# Side-chain requirements of a minibinder for RraB

## The target surface

The surface covered by the binder consisted mainly of β-strands, with aromatic and aliphatic side chains lying among charged groups and neighbouring loops. It belonged to the ribonuclease E inhibitor RraB from a Chloroflexota bacterium. Binding was never measured; all structures and outcomes described here were computed.

Target sequence: MRAEASSNAKALRRRGWIKRRCAIWPKPVGPLLPTEIINYLYVPDEARGRRAASELLEAGYRVEVRPAATRPSWLTLAKIDMVPRSDNITMIRQRFEALASQLGGEYDGWEAAVTN

Starting minibinder, 82 residues: QVEYLFDKTEKATLAAVKKAIKRALGEPHEGVKELAEELSKSEDPAIKRVVTRLIERFPESGDDETFSQQLRKAIFSLAKNQ

Co-folded model of the target and the binder:
Amino acid sequence: MRAEASSNAKALRRRGWIKRRCAIWPKPVGPLLPTEIINYLYVPDEARGRRAASELLEAGYRVEVRPAATRPSWLTLAKIDMVPRSDNITMIRQRFEALASQLGGEYDGWEAAVTN
Amino acid sequence: QVEYLFDKTEKATLAAVKKAIKRALGEPHEGVKELAEELSKSEDPAIKRVVTRLIERFPESGDDETFSQQLRKAIFSLAKNQ
Repeated sequence: MRAEASSNAKALRRRGWIKRRCAIWPKPVGPLLPTEIINYLYVPDEARGRRAASELLEAGYRVEVRPAATRPSWLTLAKIDMVPRSDNITMIRQRFEALASQLGGEYDGWEAAVTN
Repeated sequence: QVEYLFDKTEKATLAAVKKAIKRALGEPHEGVKELAEELSKSEDPAIKRVVTRLIERFPESGDDETFSQQLRKAIFSLAKNQ
């Protein structure tokens, strides 16, 4: 019912951004399952991409670093298997926003595949 | 059947999604990378983001059939999120 939503709402209210983020994606029918969550981090150069990748690898992500195909920067593409619940997504956003800030980059967000 | 959840979702217009679906279904596999480049410049922000992300994930030398299947899935996911 609302027990999971209540816990997630508590964490999201602390950030002051819940109105825009939690209402964006459709709620899956049935229970959420672990899936591959893909994160897009753009940084100005290869060295910063590799520094982000080193930290992300230690945190359990699968990481690729390469020139971005769609902008004049570098992409650190980071994947992790996790249930795409609001609390997990909040943790992921915290990590990537901190990396972006530290490295002068931009976290362009996440996506997840859900089988139906 | 695979659906995508996105954190930065802008809703695509129905007309833009229908056009993109028609193009993706009609394009032969070897032409889908050119189609994706075109769609990555779409005036519809949701289509642009989804296609841009797909281009980032599939290297230039990747398999055309797999890329075509992923493009179709991504565009269909936009239709379901209306």

The binder's first strand and the following loop paired with the target backbone at Trp110, Ala112 and Val114. Its third helix presented Arg49, Arg53 and Arg57 to the target's acidic Asp108 and Glu111, and Glu56 to target Tyr42 and the loop around Thr70. Each variant was compared with the baseline, the best design up to that point.

## The third helix and the paired strand

Relative to the baseline, R49K made the predicted interaction neither stronger nor weaker. Binder Arg49 had formed a salt bridge with target Asp108, whereas lysine hydrogen-bonded to that residue's backbone in a shifted pose. Either cation apparently served, and arginine was retained.

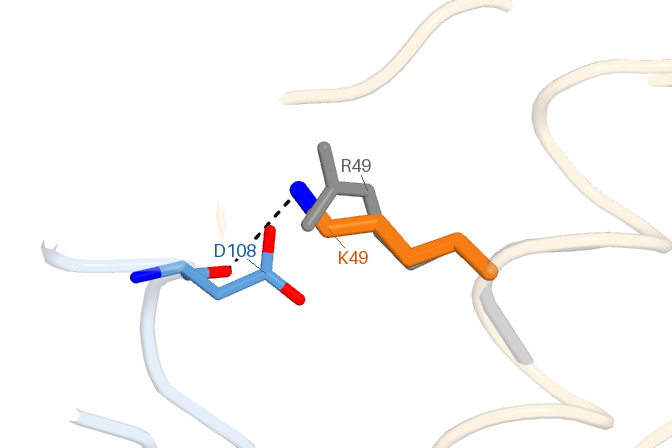
R49K near target Asp108, with the old side chain gray, the new one orange and the target blue. The close-ups each come from a single predicted structure, whose polar contacts are dashed; the description keeps to bonds found in a majority of the models.

Given T9E and E56Y, the binder was expected to bind far worse. Its loop residue Thr9 had no persistent contact, but Glu56 had hydrogen-bonded to target Tyr42, Thr70 and the backbone of Ala69 and Thr70. The variant could not be placed reliably. A bulky ring probably could not replace that carboxylate, although the changes were not separated.

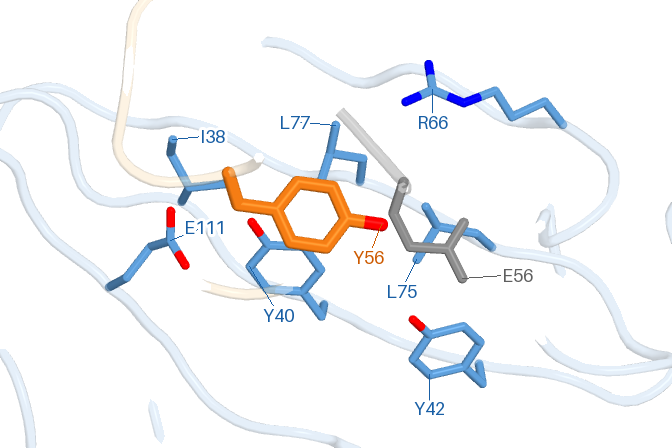
E56Y overlaid on the earlier pose, with target Tyr40, Tyr42 and Arg66.

Once D7Q was introduced, the modelled interaction persisted at about the same strength. This binder loop position lost its salt bridge to target Arg93 and contact with Gly109, but kept its backbone pairing and packing with Trp110. Binder Arg57 also stopped resting against target Tyr40. The salt bridge seemed dispensable, though the change was not adopted.

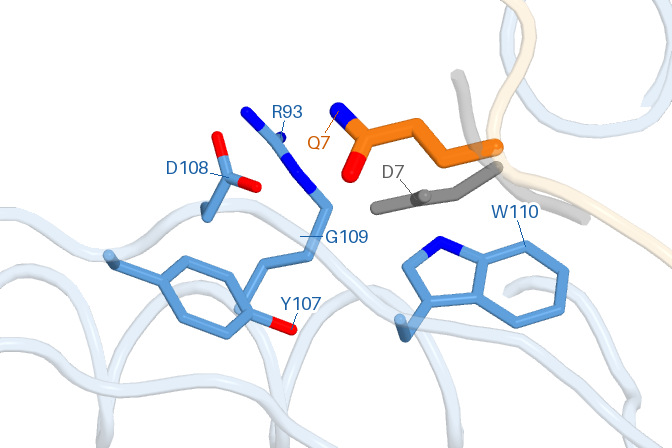
D7Q with target Arg93, Gly109 and Trp110.

Q1S with I55N rendered the binder less potent in the prediction, with no dependable pose. Binder Gln1 had only grazed the target's C-terminus, while Ile55, in the third helix, had lain against target Thr70. Losing that nonpolar contact was a plausible cause, but was not tested alone.

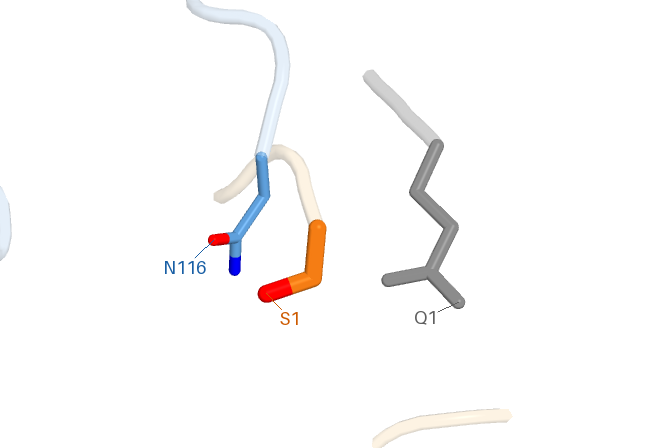
Q1S overlaid on the earlier pose, beside target Asn116.

When E3A with E56K was set against the baseline, the computed advantage lay heavily with the baseline, and the variant's placement was uncertain. Alanine could in principle keep binder Glu3's backbone pairing with target Val114, though not its side-chain bond to Asn116. Lysine at binder position 56 replaced a hydrogen-bond acceptor with a positively charged donor, probably the greater disruption.

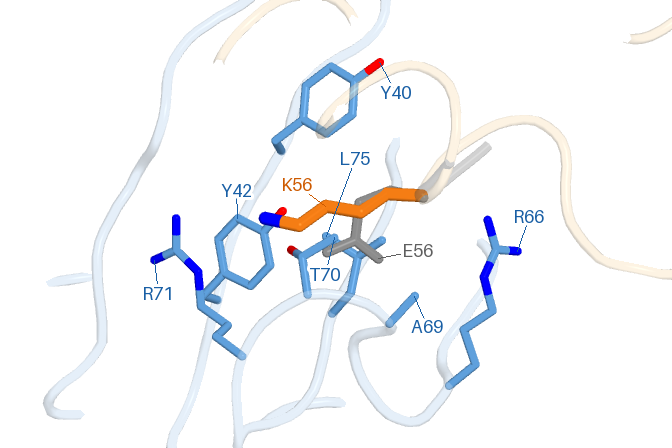
E56K overlaid on the earlier pose, with target Tyr42, Arg66 and Thr70.

## The loops flanking the first strand

When K8L was put into the binder, predicted affinity rose, and this variant became the baseline. Binder Lys8 had brushed target Arg21; leucine lay loosely by target Ala23 and Ile24 in an altered pose. Removing a cation near arginine may have helped, but such light contacts explained little.

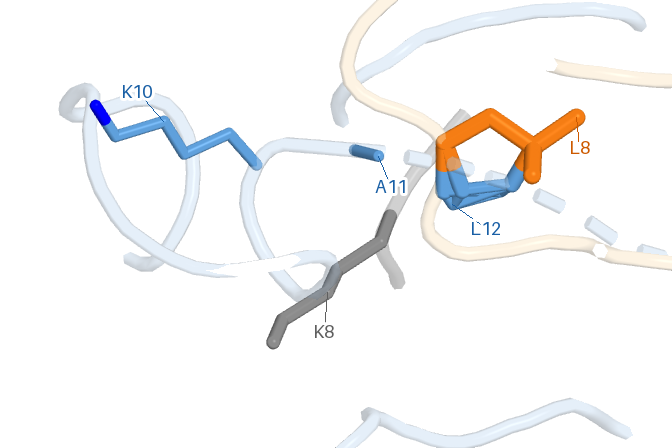
K8L in the new pose, with target Lys10, Ala11 and Leu12.

Relative to this baseline, Q1D made the predicted interaction weaker. The binder's first residue skimmed target Val114 and Asn116 in both designs, and also Thr115 as aspartate. The pose moved, but the contacts offered no clear cause.

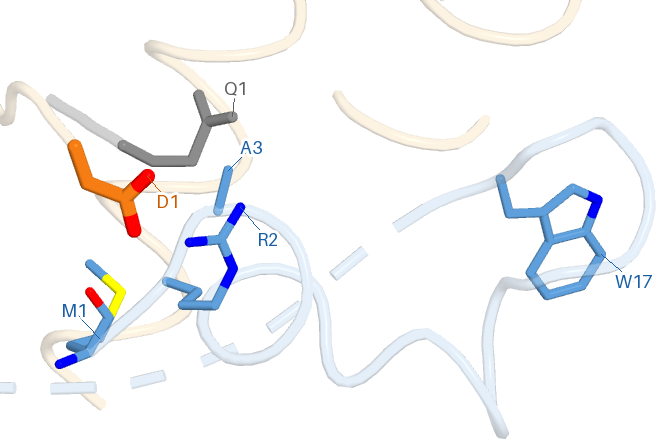
Q1D with target Met1, Arg2, Ala3 and Trp17.

## The third and fourth helices

With R49K and K80A, the binder was expected to bind much as before, and the baseline stood. Despite a shift in pose, binder Lys49 preserved the salt bridge to target Asp108, again suggesting that either cation sufficed. Position 80, in the binder's fourth helix, made no lasting contact in either form.

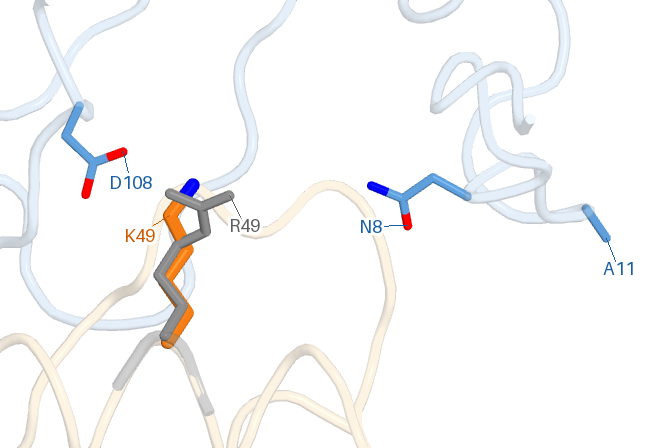
R49K with target Asn8, Ala11 and Asp108.

Once R53I and A74V were introduced, the modelled interaction weakened greatly, and no reliable arrangement emerged. Binder Arg53 had packed against target Tyr40, bonded to the backbone of Asp108 and Trp110, and formed a salt bridge with Glu111. Isoleucine could supply none of those polar bonds. This was the likelier cause, although binder Ala74, without steady target contact, might have mattered to the fold.

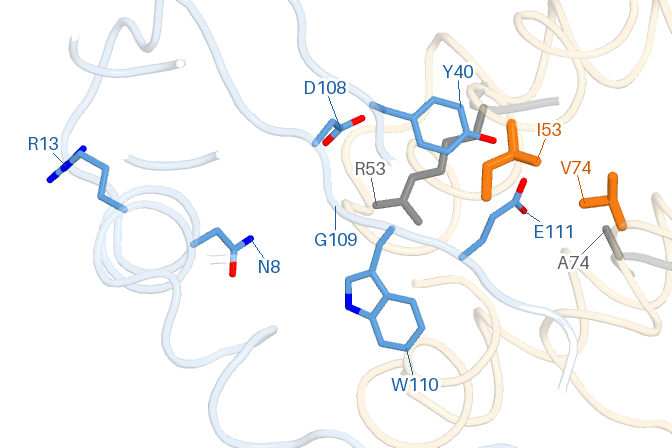
R53I and A74V with target Tyr40, Asp108, Trp110 and Glu111.

E56V with A74L left the binder far less potent by prediction. Binder Val56 kept a main-chain bond to target Arg66 and settled against Tyr40, Leu75 and Leu77, but lost the bonds to Tyr42, Ala69 and Thr70. As the pose moved, binder Asp7 lost a bond to the target's Trp110 backbone, and binder Ile55 left Thr70. Hydrophobic packing seemed a poor substitute for the polar network, though binder Leu74, lacking steady target contact, could have contributed indirectly.

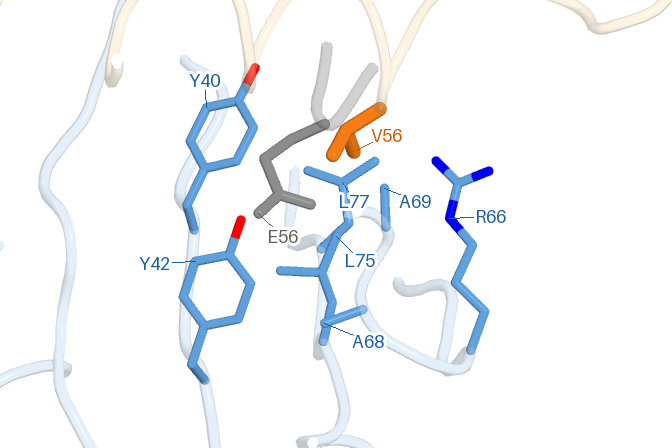
E56V with target Tyr40, Tyr42, Arg66, Leu75 and Leu77.

## The strand edge and target Trp110

Y4I against the baseline was effectively a tie in computed binding, so tyrosine stayed. Binder Tyr4 had rested on target Ala113, whereas isoleucine only skirted Glu111 to Ala113 in a shifted pose. The aromatic ring appeared inessential at this strand position.

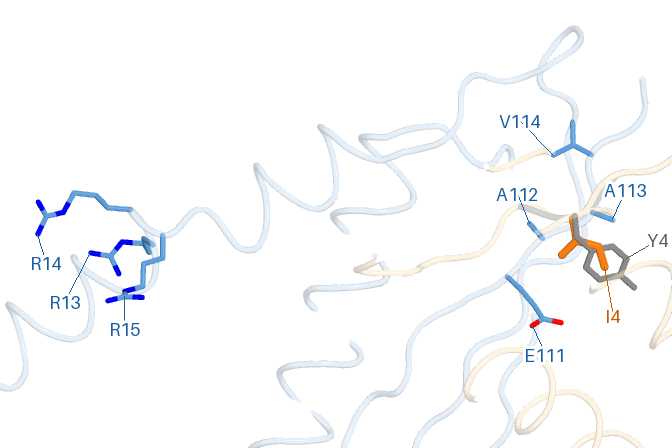
Y4I with target Glu111, Ala112, Ala113 and Val114.

When D7E and R49Y were put into the binder, predicted affinity fell sharply and the pose became uncertain. Glutamate lengthened binder residue 7, which had fitted against target Gly109 and Trp110, while tyrosine removed the charge paired with target Asp108. Either change, or both, could have been responsible.

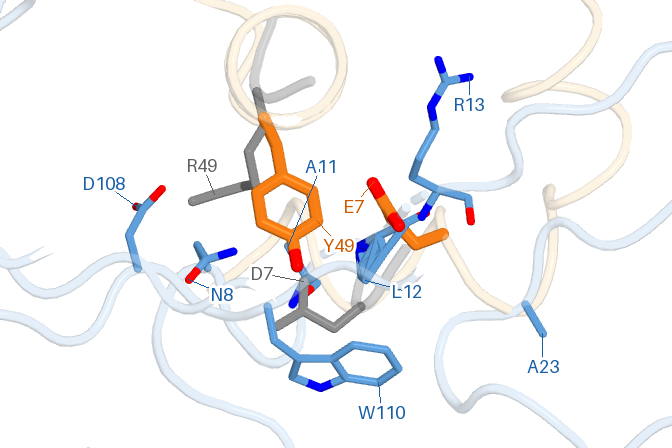
D7E and R49Y overlaid on the earlier pose, with target Asp108 and Trp110.

Compared with the baseline, D7W made the modelled interaction weaker. In an altered pose, binder Trp7 lay against target Arg21 and Trp110, but the hydrogen bonds to the Trp110 backbone were gone. Since the tolerated glutamine had preserved backbone pairing, that pairing probably mattered more than charge or added bulk.

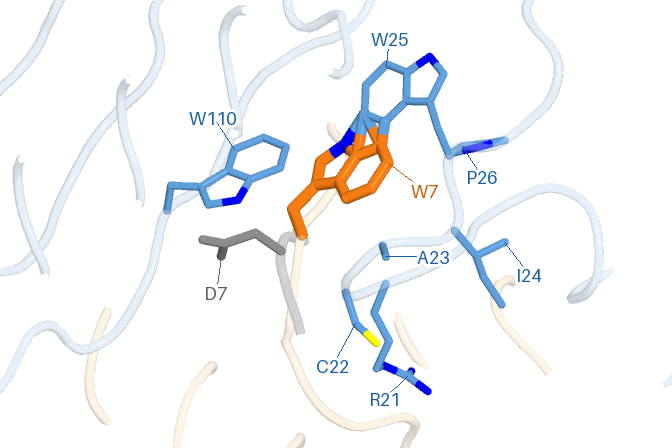
D7W in the new pose, with target Arg21, Trp25 and Trp110.

## The first strand and the chain termini

Given E3Q and N81Q, the binder was expected to bind better, and both changes were carried forward. Binder residue 3 lost its charge but kept its backbone bond to target Val114. Near the binder's C-terminus, residue 81 traded a faint contact with target Lys19 for one with Pro26 as the pose shifted. Neither contact accounted for the gain.

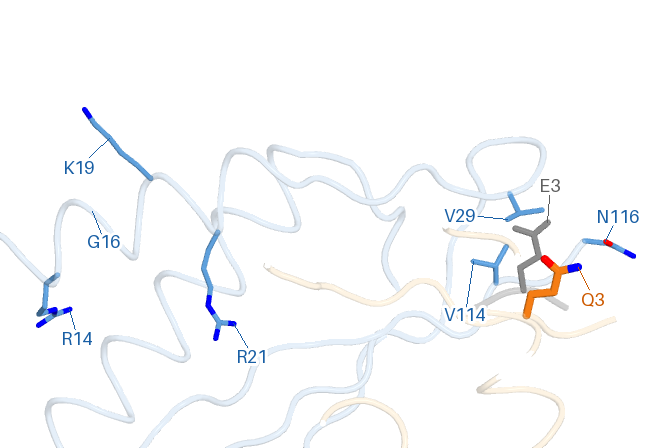
E3Q with target Lys19, Arg21, Val114 and Asn116.

Once L5I was introduced, the predicted interaction strengthened, giving a new baseline. Binder residue 5 still paired with the backbone of target Ala112 and packed against Val114, while binder Arg57 lost its packing on target Tyr40. The contacts did not explain the improvement; β-branched isoleucine may simply have favored the strand conformation.

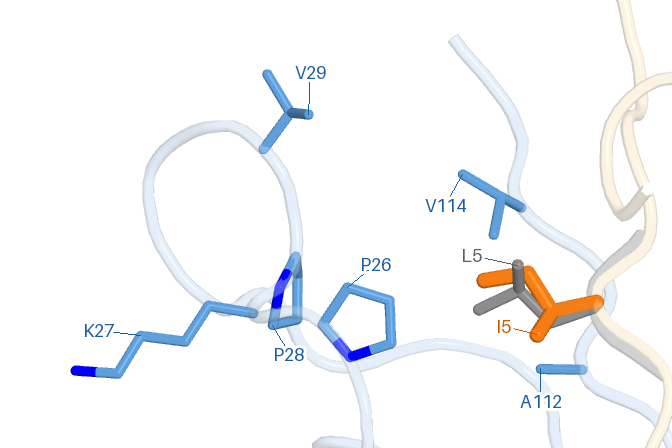
L5I with target Pro26, Ala112 and Val114.

Q1D with T9P rendered the binder more potent in the prediction, and both were kept. In a shifted pose, binder Asp1 extended the backbone pairing to target Asn116. Binder Asp7 gained a bond to target Trp110 but left Gly109, binder Arg57 regained target Tyr40, and binder Arg49 lost a bond to the target's Asp108 backbone. Pro9 had no stable contact but may have stiffened the binder loop. Q1D alone had been unfavorable earlier, so the difference could have reflected proline, the intervening changes, or both.

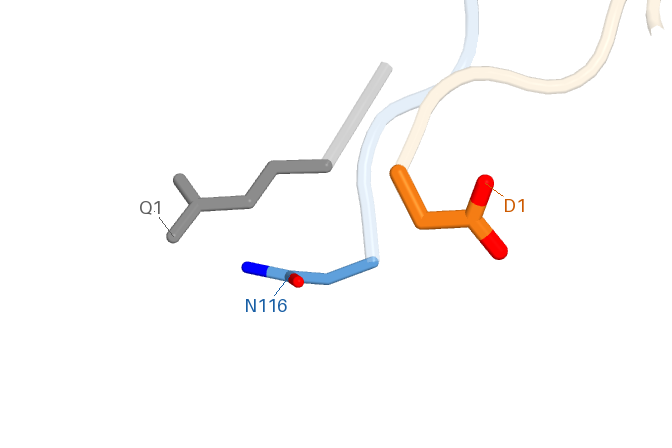
Q1D beside target Asn116.

## The interface as a whole

The best design carried Q1D, E3Q, L5I, K8L, T9P and N81Q. It was predicted to bind far better than the starting design, with a confidently modelled interface.

Final sequence: DVQYIFDLPEKATLAAVKKAIKRALGEPHEGVKELAEELSKSEDPAIKRVVTRLIERFPESGDDETFSQQLRKAIFSLAKQQ

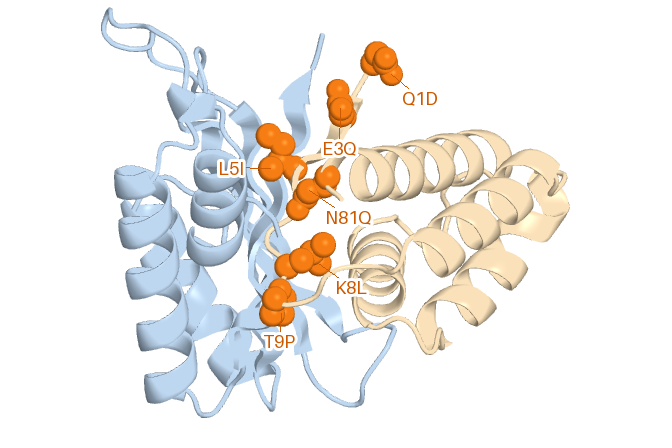
The final complex, with the target pale blue, the binder pale orange and the changed side chains as orange spheres.

The predictions favored a binder whose positions 1, 3, 5 and 7 paired with the backbone of target Asn116, Val114, Ala112 and Trp110, respectively. Isoleucine was preferred to leucine at binder position 5, and leucine to lysine at 8. Position 4 accepted tyrosine or isoleucine, and position 7 aspartate or glutamine, but tryptophan at 7 was disfavored. Gln3 with Gln81, and Asp1 with Pro9, were supported only as pairs.

On the third helix, the predictions favored keeping glutamate at 56 for target Tyr42 and the Thr70 loop, arginine at 53 and either cation at 49 for the acidic patch, and a nonpolar side chain at 55. Although the losses there all came from paired changes, they argued against reversing the charge at 56 or exchanging the helix's charged contacts for hydrophobic or aromatic bulk.